The target is the carbon storage regulator from Pseudomonadota.

Target sequence: MSYLVLTRREGEQITLRVQPGTDADDLLAQLLLDGITVTVTAVENGRARIGIDAPSDLQILRSELESR

Starting binder: DSNKRIFTALIKILQRDTPDPEIKRRGAALERDGRITVASVQELEQLAARVHAELIRRARRRGSPAEVAATDLYFALMDRLLAYLRRFAEANQ

The predicted pose of the binder on its target:
């Protein structure tokens, strides 16, 4: 499992993507056991502070860094 | 070790999904032993089947076909992992 904290504004996205080379059975076991937890820790001035706790093999990406 | 993580995860899931003290006791024994053998995978398969049946009975008492379907899918995914562990155990005995 890994934990990431980031800030998002209205309309912005977070993408979770399986990293190449991931052991599929291990990832499935971790998802069944712990799942993915997303916590909104603060909201102010049009921004949300978001904590993501997810299996390490899931890459966490911000929408503004992806193609539209 | 990936295989050990999968084995341990399945034990923990089954212990979490039921208050049944027999499941908790048998799961704890598997965890203490820690070996992935044909026998220990068979024991884990039996525990999974027991929890699956219990959760289906509860879903049916609540009259929830959606819960039955979701439970069946959840255990189909666990069966994939059990089959993988079974193949691993057979290859290494």
């Amino acid at each position: 499992m890994s934990y990431l904290v980031l800030t998002r504004r209205e309309g912005e996205q977070i993408t979770l993507r399986v990293q190449p080379g991931t052991d599929a059975d291990d990832l499935l076991a971790q998802l069944l056991l712990d799942g993915i937890t997303v916590t909104v820790t603060a909201v102010e001035n049009g921004r949300a502070r978001i904590g993501i706790d997810a299996p390490s093999d899931l890459q966490i990406l911000r929408s503004e860094l992806e193609s539209r | 070790d990936s295989n050990k993580r999968i084995f341990t995860a399945l034990i923990k899931i089954l212990q979490r999904d039921t208050p049944d003290p027999e499941i908790k006791r048998r799961g704890a024994a598997l965890e203490r032993d820690g070996r992935i053998t044909v026998a220990s995978v068979q024991e884990l398969e039996q525990l999974a089947a027991r929890v699956h049946a219990e959760l289906i009975r509860r879903a049916r008492r609540r009259g929830s076909p959606a819960e039955v379907a979701a439970t069946d899918l959840y255990f189909a995914l666990m069966d994939r992992l059990l089959a993988y562990l079974r193949r691993f155990a057979e290859a290494n005995q």

Every structure and binding outcome here comes from prediction, and none from measurement.

After A66E+Y84R, the binder is predicted to hold the target far more tightly than the starting design does. In the binder's fourth helix, Tyr84 only grazes the target's Asp25, whereas Arg84 rests against it and forms salt bridges with both Asp23 and Asp25. The binder's Arg5 and Ala9 also gain contact with the target's Asp26 and Ala29. Position 66 makes no lasting contact either way, so a positive charge meeting an acidic patch is the likely explanation, though the changes are not tested separately. This candidate becomes the parent sequence.

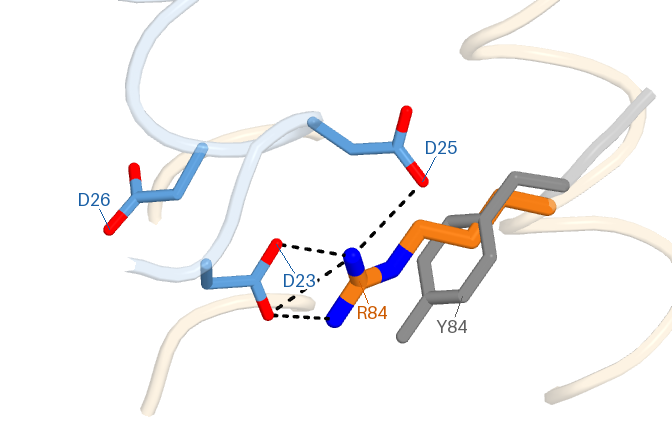
Y84R beside the target's Asp23, Asp25 and Asp26, with the old side chain in gray, the new one in orange and target residues in blue. Dashes in these pictures mark polar contacts in a single prediction; the description keeps to bonds found in a majority of the models.

Next comes the A91E+N92Q candidate, whose predicted binding is on par with that of the parent sequence. Both positions lie at the end of the binder's fourth helix and make no lasting contact with the target before or after, which fits the result. Neither change is kept.

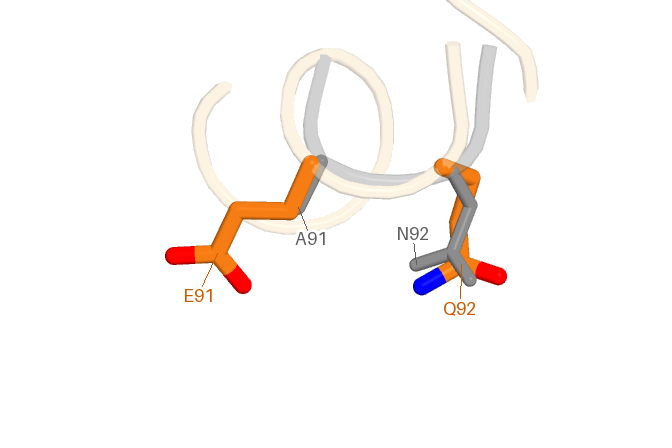
A91E+N92Q, with no target residue close enough to draw.

Modelling S2R+I6L suggests much poorer binding. In the binder's first helix, Arg2 forms a salt bridge with the target's Asp23 where Ser2 had a hydrogen bond, but it gives up serine's contact with Asp26. Ile6 sits against the target's Asp25, Asp26 and Ala29, while Leu6 just brushes Ala29, and the binder's Arg5 and Ala9 lose packing too. Leucine is the same size as isoleucine but branches differently, so shape may matter here more than an added salt bridge. The parent sequence stays.

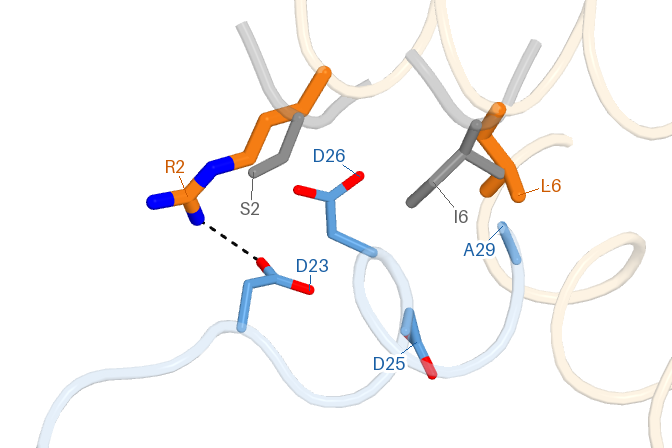
S2R+I6L near the target's Asp23, Asp25, Asp26 and Ala29.

Under K12R+L77A, predicted binding is essentially unaffected. The binder's Lys12, in the first helix, leans on the target's Leu33, and its Leu77, in the fourth, lies against Leu28 and Leu32. Arg12 and Ala77 reach the same partners only faintly. These contacts apparently have some slack, but the candidate offers no gain and is set aside.

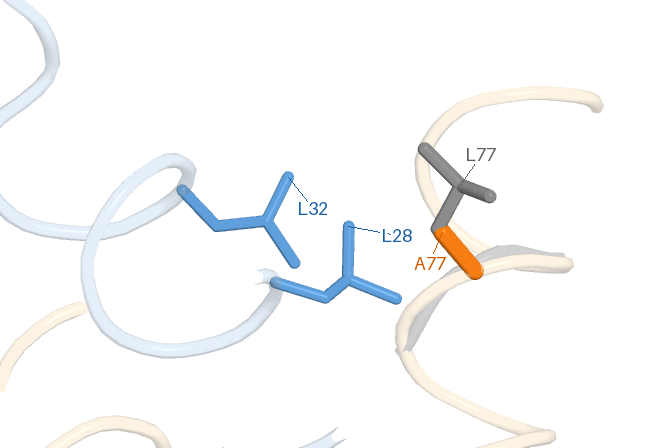
L77A opposite the target's Leu28 and Leu32.

With K12P+I13Q, the binder's modelled association with the target deteriorates sharply. In the parent sequence, Lys12 touches the target's Leu33 and Ile13 covers Leu32 and Leu33. The candidate cannot be placed reliably on the target, so its contacts are unknown. Proline tends to break a helix, and glutamine is a polar partner for two leucines, so either could be responsible. Both are discarded.

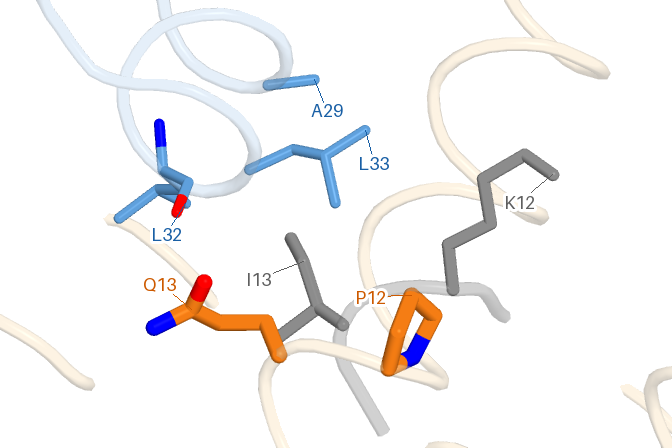
K12P+I13Q by the target's Ala29, Leu32 and Leu33.

After L55A+Y74K, the binder is expected to grip the target more tightly than the parent sequence does. Position 55, in the binder's third helix, has no lasting target contact with either side chain. In the fourth helix, Tyr74 lies against the target's Leu32, which Lys74 only skims. The contacts do not explain the gain. Lysine's charge could suit this acidic region, but neither change is tested alone. This candidate is the new parent sequence, carrying A66E+Y84R as well.

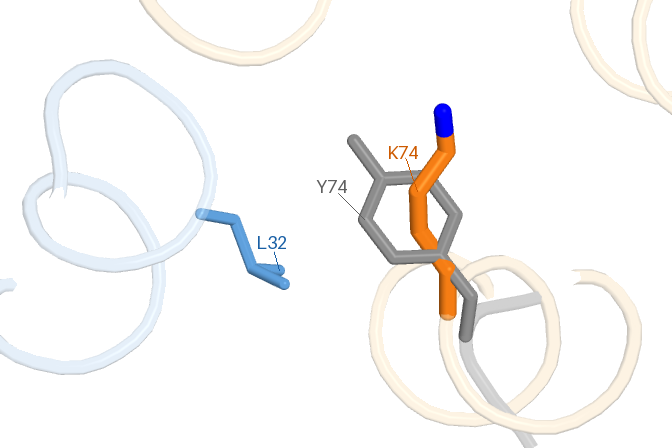
Y74K next to the target's Leu32.

For the T8I+Q15E candidate, computed binding is level with that of the parent sequence. Although both positions belong to the binder's first helix, neither engages the target steadily with its old or new side chain. The added hydrophobic group and negative charge seem to have nothing to act on, and they are not carried forward.

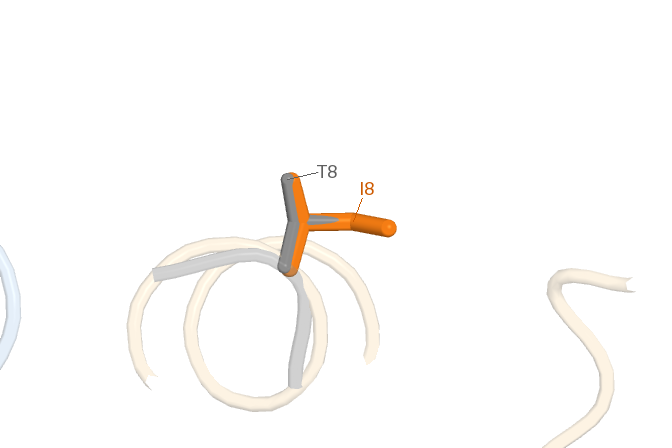
T8I, with no target residue within drawing range.

Modelling R5N+L81R points to far weaker binding. In the parent sequence, Arg5 of the first helix forms a salt bridge with the target's Asp26, and Leu81 of the fourth nestles among Asp25, Leu28 and Ala29. No dependable bound arrangement emerges for the candidate. Asparagine removes a matching charge, while arginine brings a long, charged side chain to a largely nonpolar spot, and both are plausible causes. The parent sequence is retained.

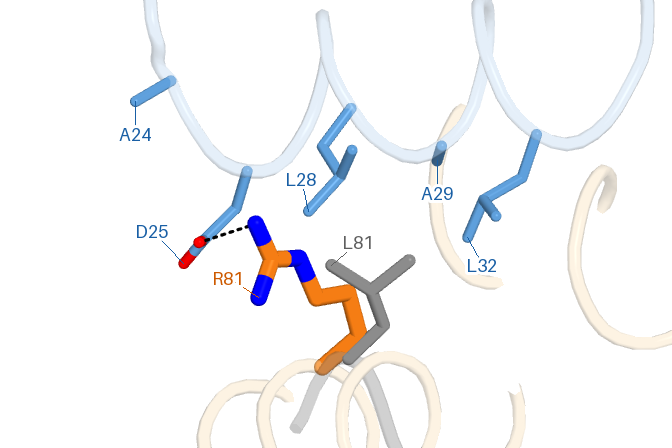
L81R near the target's Ala24, Asp25, Leu28, Ala29 and Leu32.

Under R5Q+L81V, predicted binding is much worse. The binder's Gln5 makes only glancing contact with the target's Asp26 and Gln30, and the salt bridge is gone. Val81 keeps the target's Leu28 but no longer reaches Asp25 or Ala29. The binder's Ser2 and Ala9 also lose packing against Asp26 and Leu33, respectively. Even these milder replacements seem to lack the needed charge or reach, though their effects cannot be separated. Neither is kept.

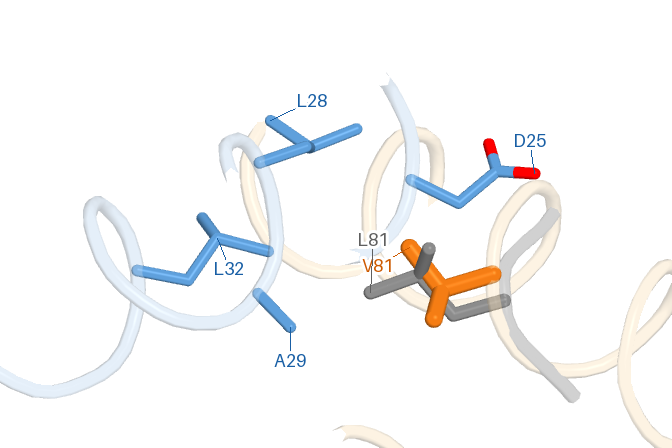
L81V facing the target's Asp25, Leu28, Ala29 and Leu32.

With I6T+A9L, the predicted association falls off steeply. In the parent sequence, Ile6 fits against the target's Asp25, Asp26 and Ala29, and Ala9, a helical turn along, sits close to Ala29 and Leu33. The model finds no trustworthy placement for the candidate. Threonine may offer too little nonpolar surface, or leucine may be too big for the space alanine occupies. The pair is dropped.

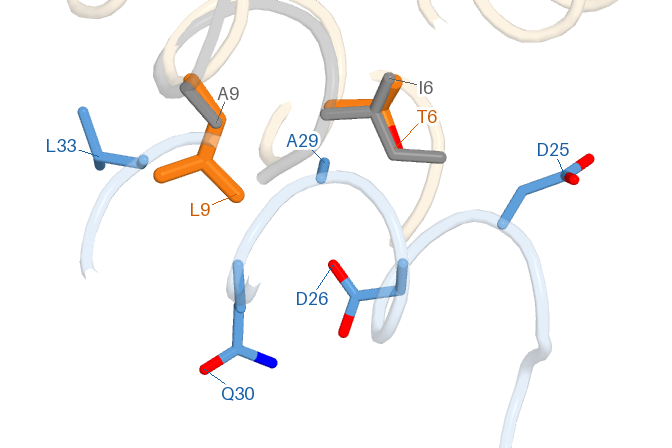
I6T+A9L alongside the target's Asp25, Asp26, Ala29, Gln30 and Leu33.

After R5M+L77D, the binder is predicted to hold the target more loosely than the parent sequence does. Met5 is long like arginine but uncharged, and it only brushes the target's Asp26 and Gln30. The binder's Asp77 keeps contact with the target's Leu28 but loses Leu32, and its Ser2 slips off Asp26. Since alanine was tolerated at 77, the lost salt bridge or a negative charge beside the target's leucines seems a likelier cause than the smaller side chain. The parent sequence stands.

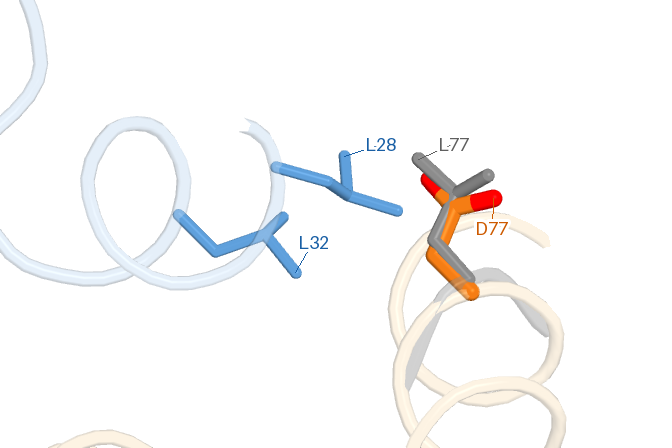
L77D beside the target's Leu28 and Leu32.

The R16K+R84W candidate has computed binding far weaker than that of the parent sequence. Arg16, in the binder's first helix, hydrogen-bonds to the backbone of the target's Leu32 and Leu33, while Lys16 reaches only that of Leu33. Trp84 gives up the salt bridges to the target's Asp23 and Asp25 and grazes Asp25, much as the original tyrosine did. The binder's Ser2 again loses Asp26. Arginine's broad, charged tip can bond to several partners at once, which probably matters at these positions. Both arginines stay.

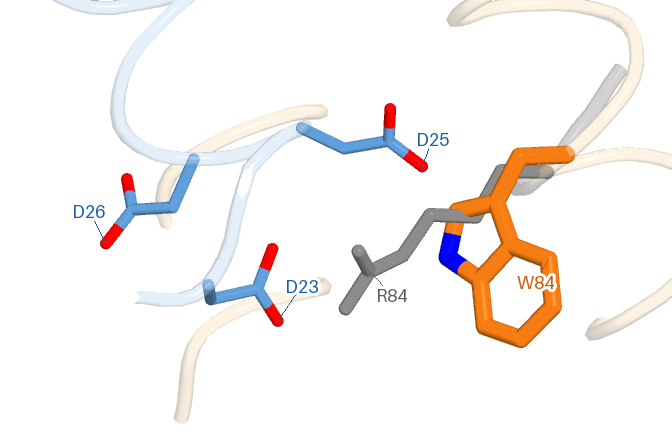
R84W near the target's Asp23, Asp25 and Asp26.

Modelling K12R+I13F suggests much poorer binding. The binder's Arg12 still touches the target's Leu33, and Phe13 still covers Leu32 and Leu33. Nearby, the binder's Arg16 gains a salt bridge with the target's Asp34 but loses its hydrogen bond to the Leu32 backbone, and Ser2 loses contact with Asp26. These shifts only partly explain so large a drop. K12R was tolerated in an earlier pair, so suspicion falls on the bulky phenylalanine, which may push the binder out of position. The candidate is set aside.

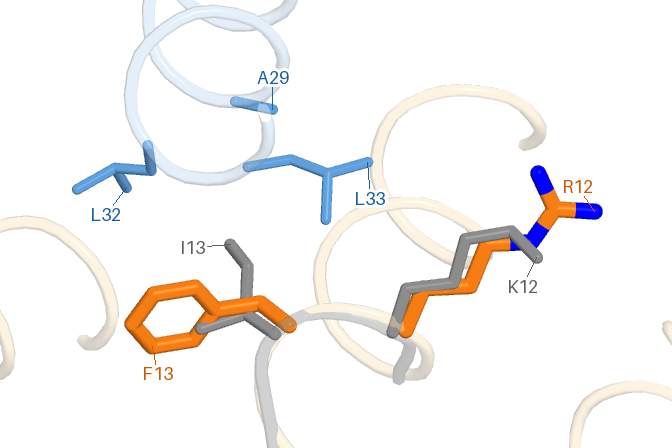
K12R+I13F by the target's Ala29, Leu32 and Leu33.

Under R16H+R84E, binding is expected to be far worse. The binder's shorter His16 makes no lasting contact, so the backbone hydrogen bonds to the target's Leu32 and Leu33 disappear. Glu84 replaces the salt bridges with a negative charge close to the target's Asp25, where repulsion is likely. The binder's Ser2 also comes away from Asp26. Neither change is adopted.

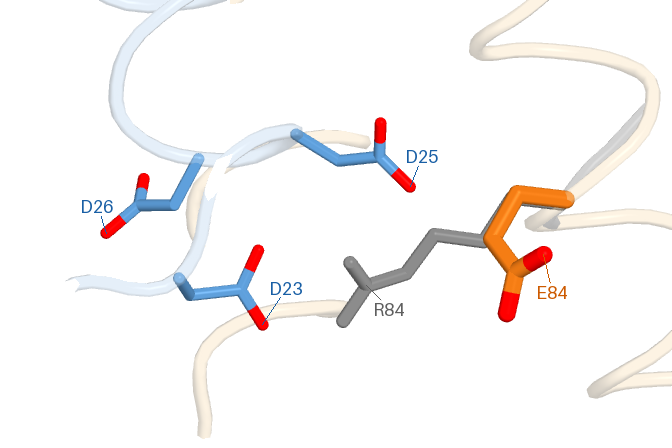
R84E next to the target's Asp23, Asp25 and Asp26.

With R61Q+T71I, the predicted association holds roughly steady. Position 61 is in the binder's third helix and position 71 in its fourth, and neither has a lasting target contact before or after, which probably explains the small effect. The parent sequence is unchanged.

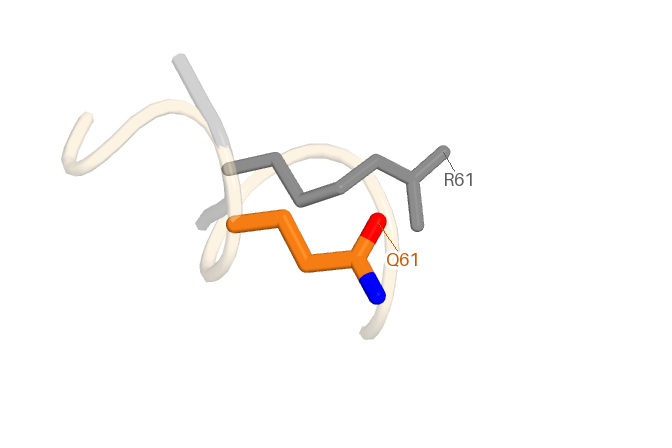
R61Q, with no target residue near enough to show.

After I6W+R84N, the binder's modelled grip is far looser than that of the parent sequence. Trp6 touches the target's Asp25 and Asp26 and adds a hydrogen bond to Asp26, but loses Ala29. Asn84 hydrogen-bonds to Asp25 in place of arginine's salt bridges. The binder's Ser2 loses its hold on Asp23 and Asp26, and Arg5 no longer lies snugly against Asp26. The new hydrogen bonds apparently cannot make up for the lost charge and fit, and the candidate is discarded.

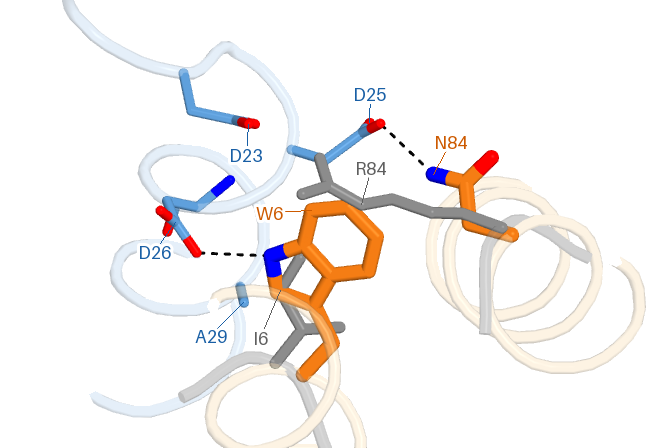
I6W+R84N near the target's Asp23, Asp25, Asp26 and Ala29.

The best design overall carries L55A+A66E+Y74K+Y84R. It is predicted to bind far better than the starting design, and its interface is modelled with confidence.

Final binder: DSNKRIFTALIKILQRDTPDPEIKRRGAALERDGRITVASVQELEQLAARVHAEAIRRARRRGSPEEVAATDLKFALMDRLLARLRRFAEANQ

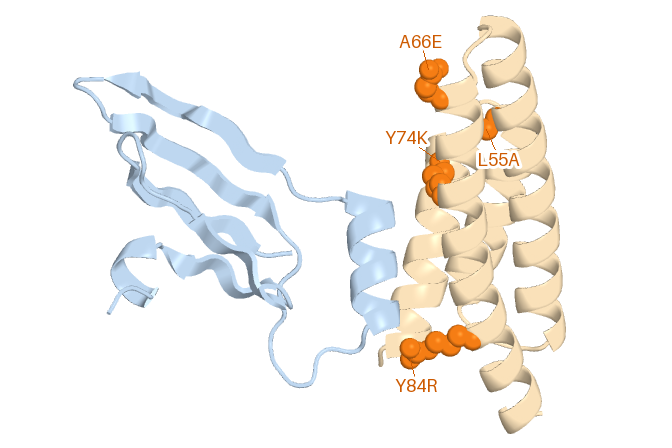
The final complex, with the target in pale blue, the binder in pale orange and the side chains that differ from the start as orange spheres.

The predictions favor a binder whose first and fourth helices meet both the acidic and the nonpolar parts of the target's Asp23 to Leu33 stretch. For the acidic part, they favor Arg84 facing the target's Asp23 and Asp25, Arg5 facing Asp26, and a small hydrogen-bonding Ser2 at Asp23. At the other end, they favor Arg16, long enough to bond to the target's backbone at Leu32 and Leu33. In between, they favor closely fitted aliphatic side chains: the binder's Ile6, Ile13 and Leu81, with a small Ala9, over the target's Leu28, Ala29, Leu32 and Leu33. Binder positions 12 and 77 look more forgiving, and 74 does not need an aromatic ring.

Because every change came in a pair, these single-position preferences remain inferences. With that caution, the predictions argue against neutral or acidic replacements for the interface arginines, extra bulk at 6, 9 or 13, proline in the first helix, and polar or charged side chains against the target's leucines at 13, 77 or 81.